A tryptophan sits in a loop of glutathione peroxidase, at a site it shares with a cysteine, a tyrosine, glycines and several lysines. The binder is a helical miniprotein of 69 residues.

Target sequence: MFGCISNQMKLATILGGIFLMQASLPAASSVHEFTLNNIDGKPAPLAAYKGKVLLVVNVASQCGYTPQYAGLEALYRKYKDKGLVVVGFPANNFGSQEPGTNEEIKQFCTRKYDVTFPMYAKISVKGTDEAPLYKFLTSGSGAVKWNFTKFLVDRDGKVIGRFDSAVAPESAELVGAVEEALKR

Starting binder: MTELERLARELYEKNFPDSPYSFEDFKRVVIAGLPPEDLPDDLDELDRFMEVAQEYPELMRLRREYFER

Structure prediction before any mutation:
């Protein structure tokens, strides 16, 4: 009897150790928990945006919605002093519409659309190589389906809205949601 | 008809004669960079449109120039 108990105690000790290690990995609760490289290749933690309302947008240079850069920049300039930040994440997941390097993307959006809001390095926003940030953003509403999908994020880093690609930055729907978020 | 549109039509007719998507859908995706009006949950055929287009560097160069104008 003692030999059987001793063997089972060793097995239970191993399983107990494994269980304790698993308990230390909670799911993310805020966009502020993520760090990604900015478009210049430098680490840029999203914690820098604590207290800001964020409009997070996956972007592309060769998309029929690429002219939305102009409306996104106008929205950013209008509301930045009230706490809005627009944040662009280039992605090549939809129709291969962002094939360029980060430097080419930066030059394109700056020169053609005068973009001044923060731009990040190109990431994947779907599939097996989806960035962890986008797994968080999409957890409540499903995968991103095209370029220029917008996520509205409150001052505590919680997703509070999603707007499909065709929703223009100038639309009453999006502007109204931004203004409401800024009041809080 | 632009040279870009002519190349795209030749490519579509050669590679997608039995596609459930029309040439206008192919053109919308490849040239205009827009999804079909009714975006499906499964994007595999749209990805195949771009995989085929990417094998033609002249088409991709003309497309790039179109978006940079």
């Amino acid at each position: 009897m003692f030999g059987c108990i001793s063997n089972q105690m060793k097995l239970a000790t191993i399983l107990g150790g494994i269980f304790l290690m698993q308990a230390s990995l909670p799911a993310a609760s805020s966009v502020h928990e993520f760090t990604l490289n900015n478009i210049d290749g430098k680490p840029a933690p999203l914690a820098a945006y604590k207290g800001k309302v964020l409009l997070v947008v996956n972007v592309a240079s060769q998309c029929g919605y690429t002219p939305q850069y102009a409306g996104l920049e106008a929205l950013y300039r209008k509301y930045k002093d009230k706490g809005l930040v627009v944040v662009g994440f280039p992605a090549n997941n939809f129709g291969s519409q962002e094939p360029g390097t980060n430097e080419e993307i930066k030059q394109f959006c700056t020169r053609k659309y005068d973009v001044t809001f923060p731009m990040y390095a190109k990431i994947s926003v779907k599939g097996t190589d989806e960035a962890p940030l986008y797994k968080f953003l999409t957890s409540g509403s499903g995968a991103v389906k095209w370029n220029f999908t917008k996520f509205l994020v409150d001052r505590d880093g919680k997703v509070i809205g999603r707007f499909d690609s065709a929703v223009a930055p100038e639309s009453a729907e999006l502007v109204g949601a931004v203004e409401e978020a800024l009041k809080r | 008809m632009t040279e870009l549109e002519r190349l795209a039509r030749e490519l579509y007719e050669k590679n997608f004669p039995d596609s459930p998507y029309s040439f206008e859908d192919f053109k919308r995706v490849v040239i205009a960079g827009l999804p079909p009006e009714d975006l499906p949950d499964d994007l595999d055929e749209l990805d195949r449109f771009m995989e085929v287009a990417q094998e033609y560097p002249e088409l991709m160069r003309l497309r790039r120039e179109y978006f940079e104008r």

All structures and binding outcomes here are computational estimates, and none has been measured. Each step makes substitutions in the reference, meaning the best binder so far.

Step 1 changes F to E at position 49 and R to Q at position 69. F49 has no stable target contact, and the backbone of R69 hydrogen-bonds to target K112. The prediction suggests that this variant binds more strongly than the starting design, and it becomes the reference. Q69 keeps the bond, and E49 stays out of contact. Elsewhere, binder V29 and L46 settle against target W146, and the V29 backbone bonds to target Q97, so the benefit may be indirect.

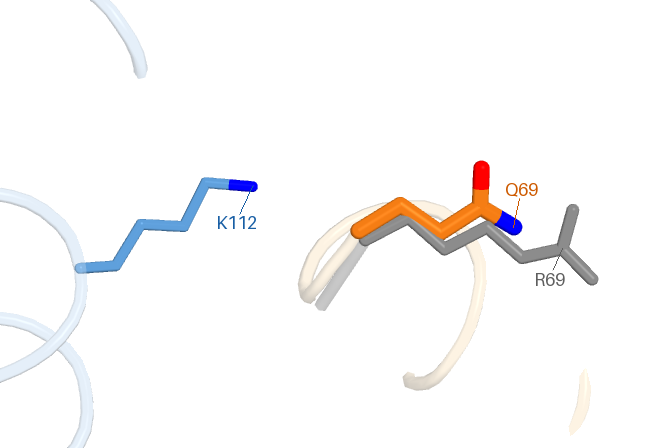
R to Q at position 69 beside K112, with the old side chain gray, the new one orange and target residues blue. These views use one predicted model apiece and draw its polar contacts as dashes; only those that persist from model to model count as bonds in the text.

Step 2 changes L to E at position 34 and D to N at position 47. Loop residue L34 rests on target G64 and Y65, while D47 forms a salt bridge with target K126. In this variant, the binder's predicted hold is weaker. E34 only grazes target G64 and W146, N47 bonds to the target backbone at N93 and G95, and binder L43 leaves target F94. Replacing a packed leucine with a charge is a plausible cost, though neither substitution is isolated.

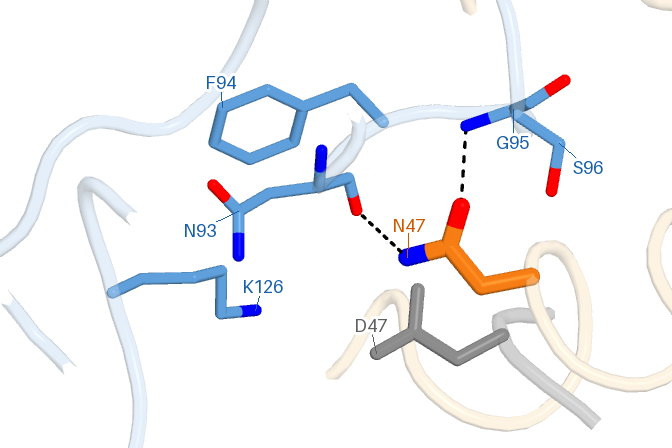
D to N at position 47, with target N93, G95 and K126.

Step 3 changes V to F at position 29 and R to E at position 64. V29, in helix 2, meets target W146 and bonds through its backbone to Q97, while R64 skims target Q62. Where these substitutions are made, computed affinity slips. F29 lies against target G95 and W146 without the Q97 bond, and E64 has no lasting contact. Binder L43 replaces L46 on W146, suggesting that the larger ring rearranges the packing there.

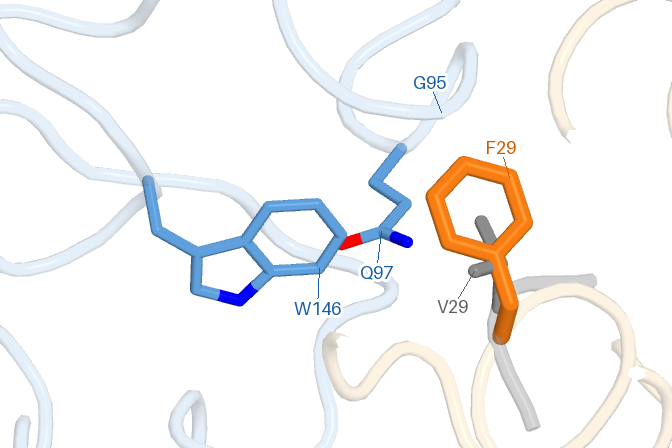
V to F at position 29, with target G95, Q97 and W146.

Step 4 changes G to T at position 33 and P to V at position 35. G33 shares a backbone hydrogen bond with target G64, and P35 sits against target Y65 and W146. It seems from the prediction that this variant binds far less strongly than the reference. It cannot be placed reliably on the target. Glycine allows unusual backbone angles and proline restricts them, so either substitution could distort the loop.

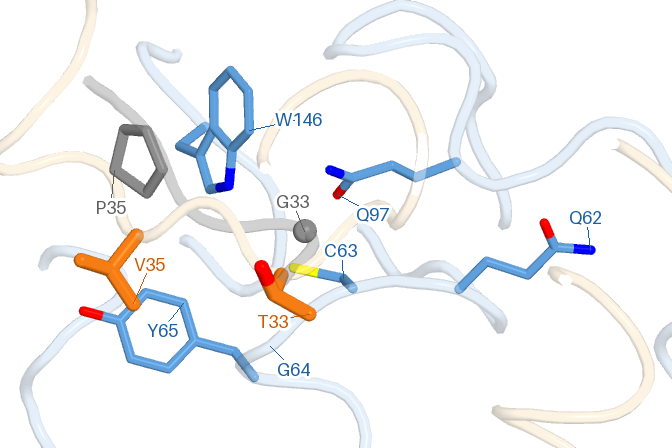
G to T at position 33 and P to V at position 35, with target G64, Y65 and W146.

Step 5 pairs G to T at position 33 with Q to S at position 69. The old residues bond through their backbones to target G64 and K112, respectively. In this variant, the modelled hold is far weaker. Again no trustworthy arrangement emerges. T33 is common to both steps and is the likelier cause, perhaps because a branched side chain does not fit this turn.

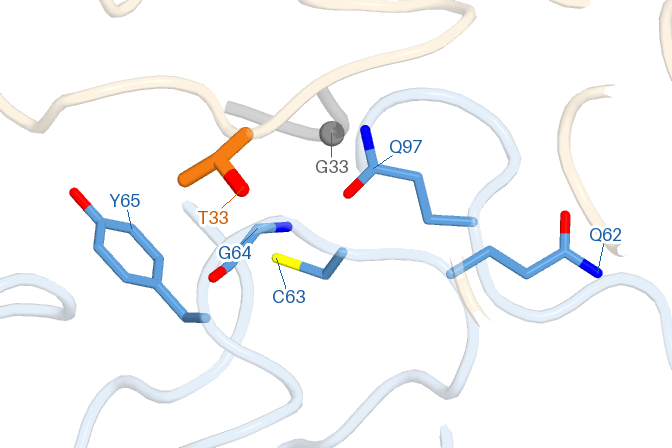
G to T at position 33, with the variant overlaid on the earlier design's pose near target G64, Y65 and Q97.

Step 6 changes M to Q at position 50 and F to Y at position 67. M50 covers target G95. F67, in helix 4, lies on target Q62 and C63, with its backbone bonded to K112. With these substitutions, predicted affinity drops. All those contacts persist, and Y67 adds packing and a hydrogen bond at target G64, so the contacts do not explain the result. Both side chains are more polar and may cost more to bury.

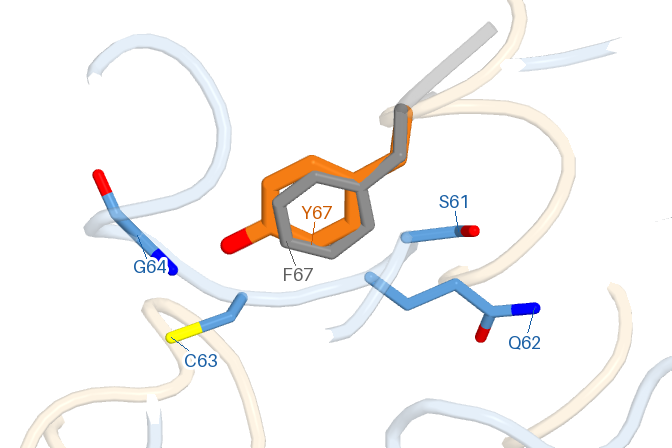
F to Y at position 67, with target Q62, C63 and G64.

Step 7 changes Y to F at position 21, L to E at position 34 and E to A at position 51. Y21 is off the interface, L34 rests on target G64 and Y65, and E51 brushes target S96. This variant is predicted to bind less strongly than the reference. F21 and A51 contact much as their predecessors do, while E34 loses Y65 and makes only glancing contacts. As in step 2, the missing leucine packing is the likely cost.

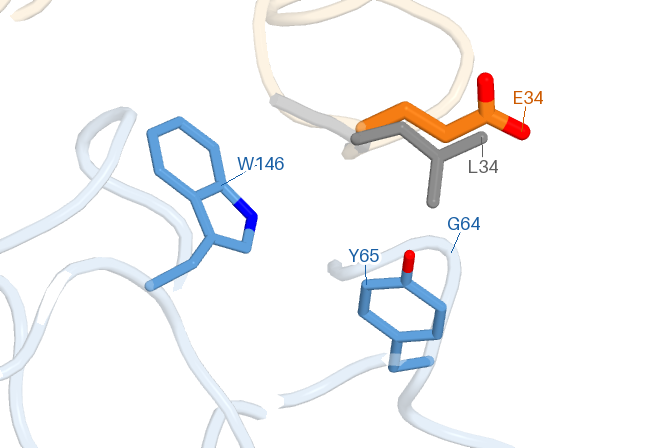
L to E at position 34, with target G64, Y65 and W146.

Step 8 changes L to S at position 46, E to F at position 68 and Q to H at position 69. The old residues contact target W146, F108 and K112, respectively. In this variant, the computed hold is much weaker. S46 and H69 disengage, while F68 keeps F108 and adds target Q62. Binder V29 also loses its contacts. Serine is probably too small and polar to cover the tryptophan, though the other substitutions may contribute.

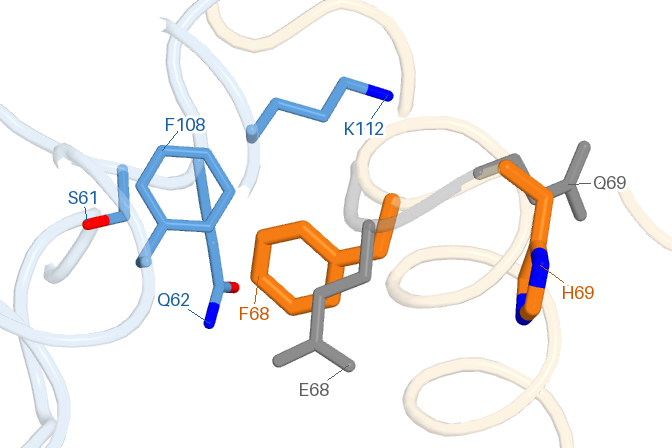
E to F at position 68 and Q to H at position 69, with target Q62, F108 and K112.

Step 9 changes F to V at position 67 and Q to V at position 69. F67 covers target Q62 and C63, and both backbones bond to target K112. Where the valines go in, expected affinity falls. V69 keeps its bond, but V67 reaches only Q62, and binder E68 comes off target F108. Valine may be too short to replace the ring.

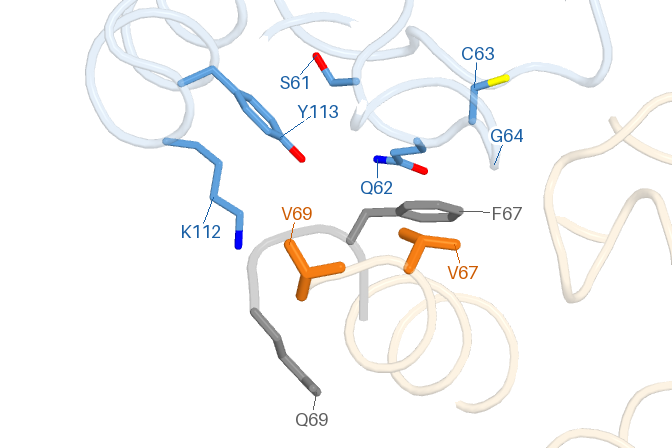
F to V at position 67 and Q to V at position 69, with target Q62, C63 and K112.

Step 10 changes D to N at position 47, Q to A at position 54 and Y to D at position 56. D47 pairs with target K126, Q54 hydrogen-bonds to target N92 and S96, and Y56 has no regular target partner. The model suggests that this variant binds more strongly than the reference, and all three substitutions carry forward. N47 bonds to the target backbone at N93 and G95, A54 grazes S96, and D56 stays clear. Binder D44 takes over K126, while binder L43 and M60 gain target K145 and P99. Unlike aspartate, asparagine can donate hydrogen bonds to backbone carbonyls, which may help, although step 2 shows that it guarantees no net gain.

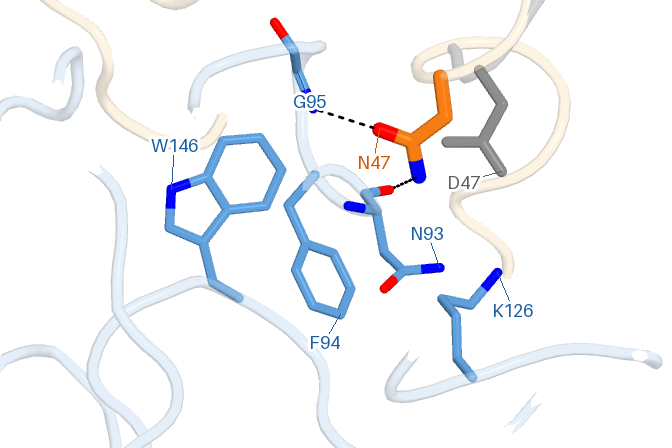
D to N at position 47, with target N93, G95, K126 and W146.

Step 11 changes A to S at position 32 and F to M at position 67. A32 bonds backbone to backbone with target G64, and F67 contacts target Q62, C63 and K112. In this variant, the predicted hold is weaker. The new residues keep those contacts, but binder M60 leaves target P99, and binder R63 and Q69 lose their bonds to target Q62 and K112. Flexible methionine may seat helix 4 less firmly, though S32 cannot be ruled out.

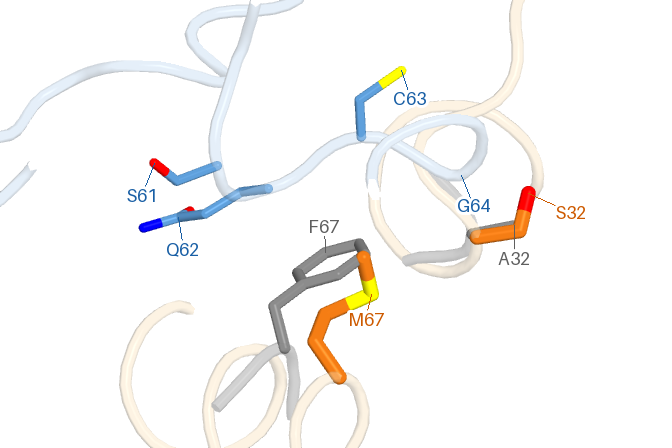
F to M at position 67 and A to S at position 32, with target Q62, C63 and G64.

Step 12 changes D to E at position 44 and N to S at position 47, both in helix 3. D44 pairs with target K126, and N47 bonds to target N93 and G95. With this pair, modelled affinity slips. E44 loses the salt bridge despite keeping the charge, and S47 merely brushes K126. Side-chain length probably matters at these polar contacts.

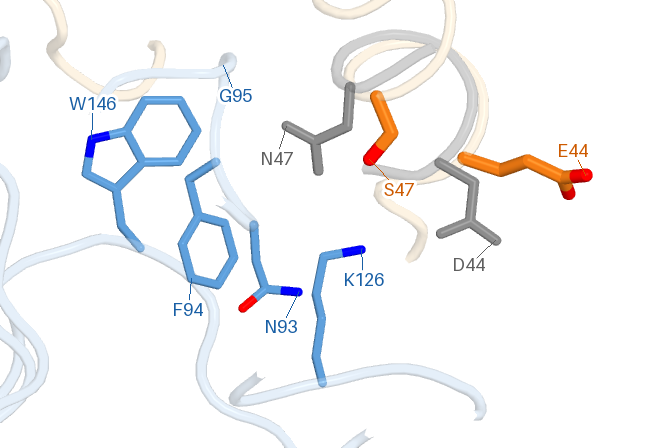
N to S at position 47 and D to E at position 44, with target N93, G95 and K126.

Step 13 changes A to L at position 32 and R to P at position 63. A32 bonds to target G64, and R63 to target Q62 and the backbone of G95 and S96. By the prediction, this variant binds less strongly than the reference. The binder shifts on the target, L32 hardly reaches G64, and P63 is out of contact. Proline lacks arginine's hydrogen-bond donors and may bend helix 4, while leucine may crowd the approach to G64.

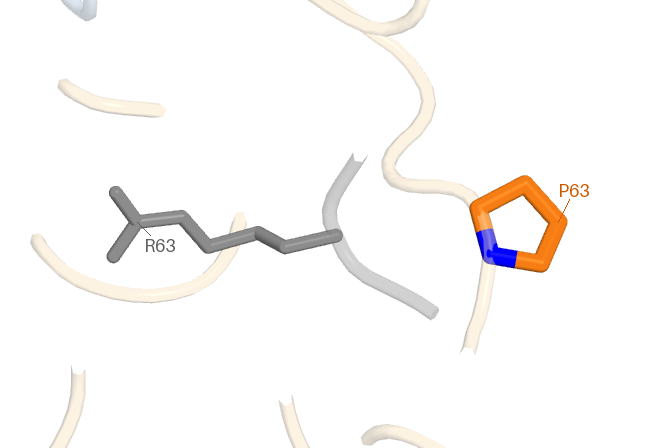
R to P at position 63, with the old binder overlaid on the new pose and no target residue near enough to draw.

Step 14 changes M to Y at position 50 and R to A at position 63. M50 covers target G95, and R63 links target Q62, G95 and S96. In this variant, the expected hold is far weaker. Y50 spreads across target G95, S96 and Q97, A63 loses contact, and the salt bridge from binder D44 breaks. Losing the arginine's bonds and accommodating a bulky ring could both contribute.

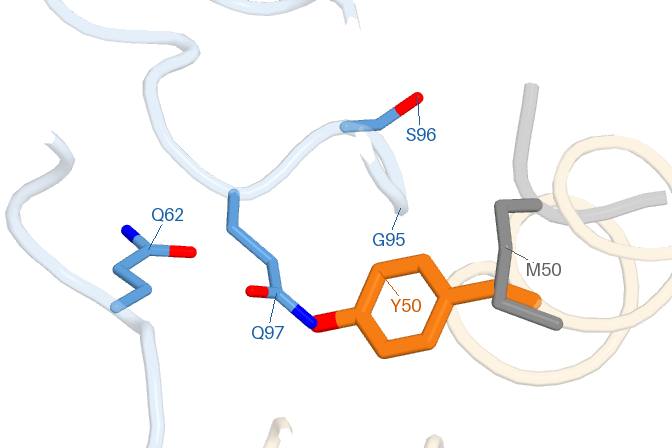
M to Y at position 50, with target G95, S96 and Q97.

Step 15 changes N to K at position 15, in helix 1, and D to P at position 38, in a loop. Neither old residue has a stable target contact. Where these substitutions are made, predicted affinity climbs, and the variant becomes the reference. The new residues also stay off the target, so contacts offer no explanation. Proline might stiffen the loop in a useful shape.

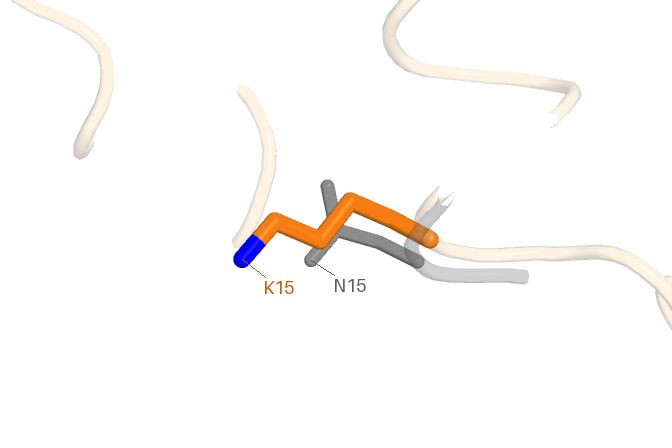
N to K at position 15, with no target residue near enough to draw.

Step 16 changes L to I at position 43 and M to R at position 50. L43 lies against target K145 and W146, and M50 against target G95. Computationally, this variant seems to bind far less strongly than the reference. Its placement is too uncertain to read contacts from. A charge pressed against G95 could be costly, as could isoleucine's different branching beside W146.

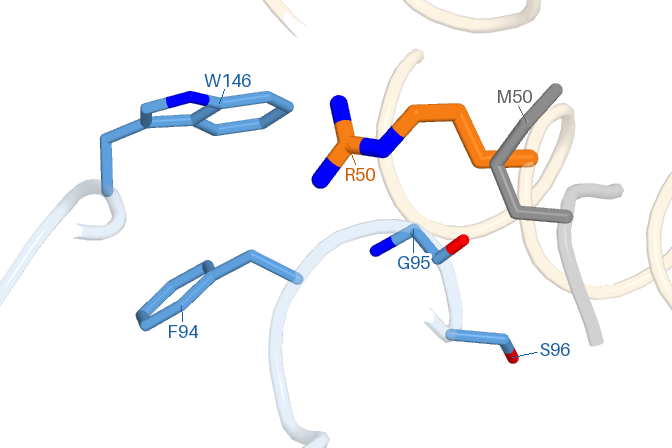
M to R at position 50, with target F94, G95, S96 and W146.

Step 17 changes E to A at position 51 and Y to R at position 66. E51 skims target S96, and Y66 makes no lasting contact. In this variant, the modelled hold is stronger, and both substitutions join the reference. A51 still skims S96 and R66 stays clear, leaving the gain unexplained by contacts. Both new residues favor helices, which may help, although A51 also appears in the unsuccessful step 7.

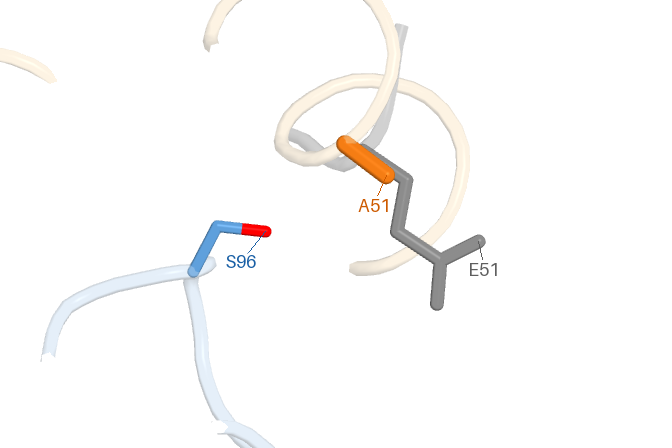
E to A at position 51, with target S96.

Step 18 changes N to M at position 47 and F to T at position 67. N47 bonds to the target backbone at N93 and G95, and F67 covers target Q62 and C63. With these substitutions, computed affinity falls steeply. M47 rests on target W146, which binder V29 and L43 both leave. T67 keeps Q62 and bonds through its backbone to target K112, but loses C63. Removing the amide and removing the ring may each carry a cost.

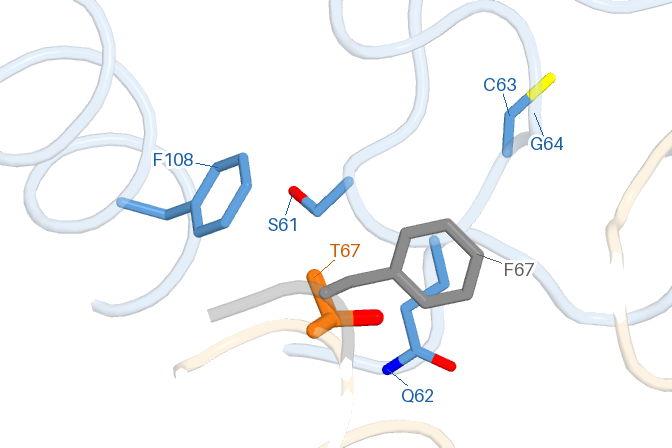
F to T at position 67, with target Q62, C63 and F108.

The best design is the reference from step 17, which combines the substitutions of steps 1, 10, 15 and 17 and is predicted to bind far more strongly than the start, with a confidently modelled interface.

Final binder: MTELERLARELYEKKFPDSPYSFEDFKRVVIAGLPPEPLPDDLDELNREMAVAAEDPELMRLRRERFEQ

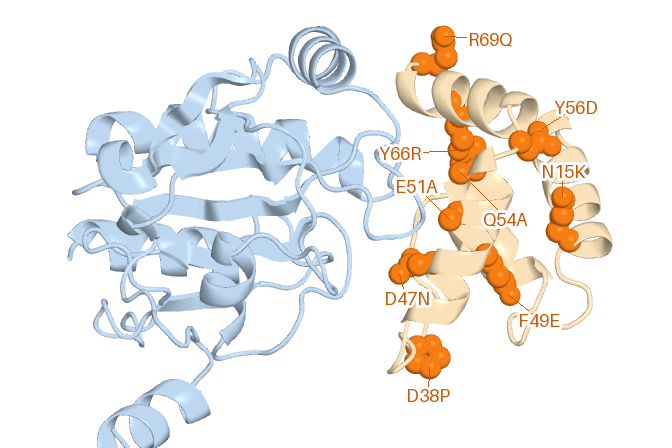
The whole final complex, with the target pale blue, the binder pale orange and side chains that differ from the start as orange spheres.

The predictions favor a binder that surrounds target W146 with nonpolar side chains, here V29, P35, L43 and L46. They favor small A32 and G33 for backbone pairing with target G64, and leucine at position 34 against target Y65. Helix 3 does best with aspartate at 44 for target K126, asparagine at 47 for the target backbone at N93 and G95, and methionine at 50 over G95. Helix 4 does best with arginine at 63 bonding to target Q62 and S96, and phenylalanine at 67 on target Q62 and C63. Binder M60 and E68 add packing on target P99 and F108, while position 69 reaches target K112 through its backbone, a bond that several side chains preserve.

The predictions disfavor variants with threonine at 33, glutamate at 34, extra bulk at 29 or 32, serine at 46, or the tested replacements for M50, R63 and F67, although each of these is seen only alongside other substitutions. Every predicted gain includes a substitution outside the interface, so such positions are worth exploring while the central contacts stay in place.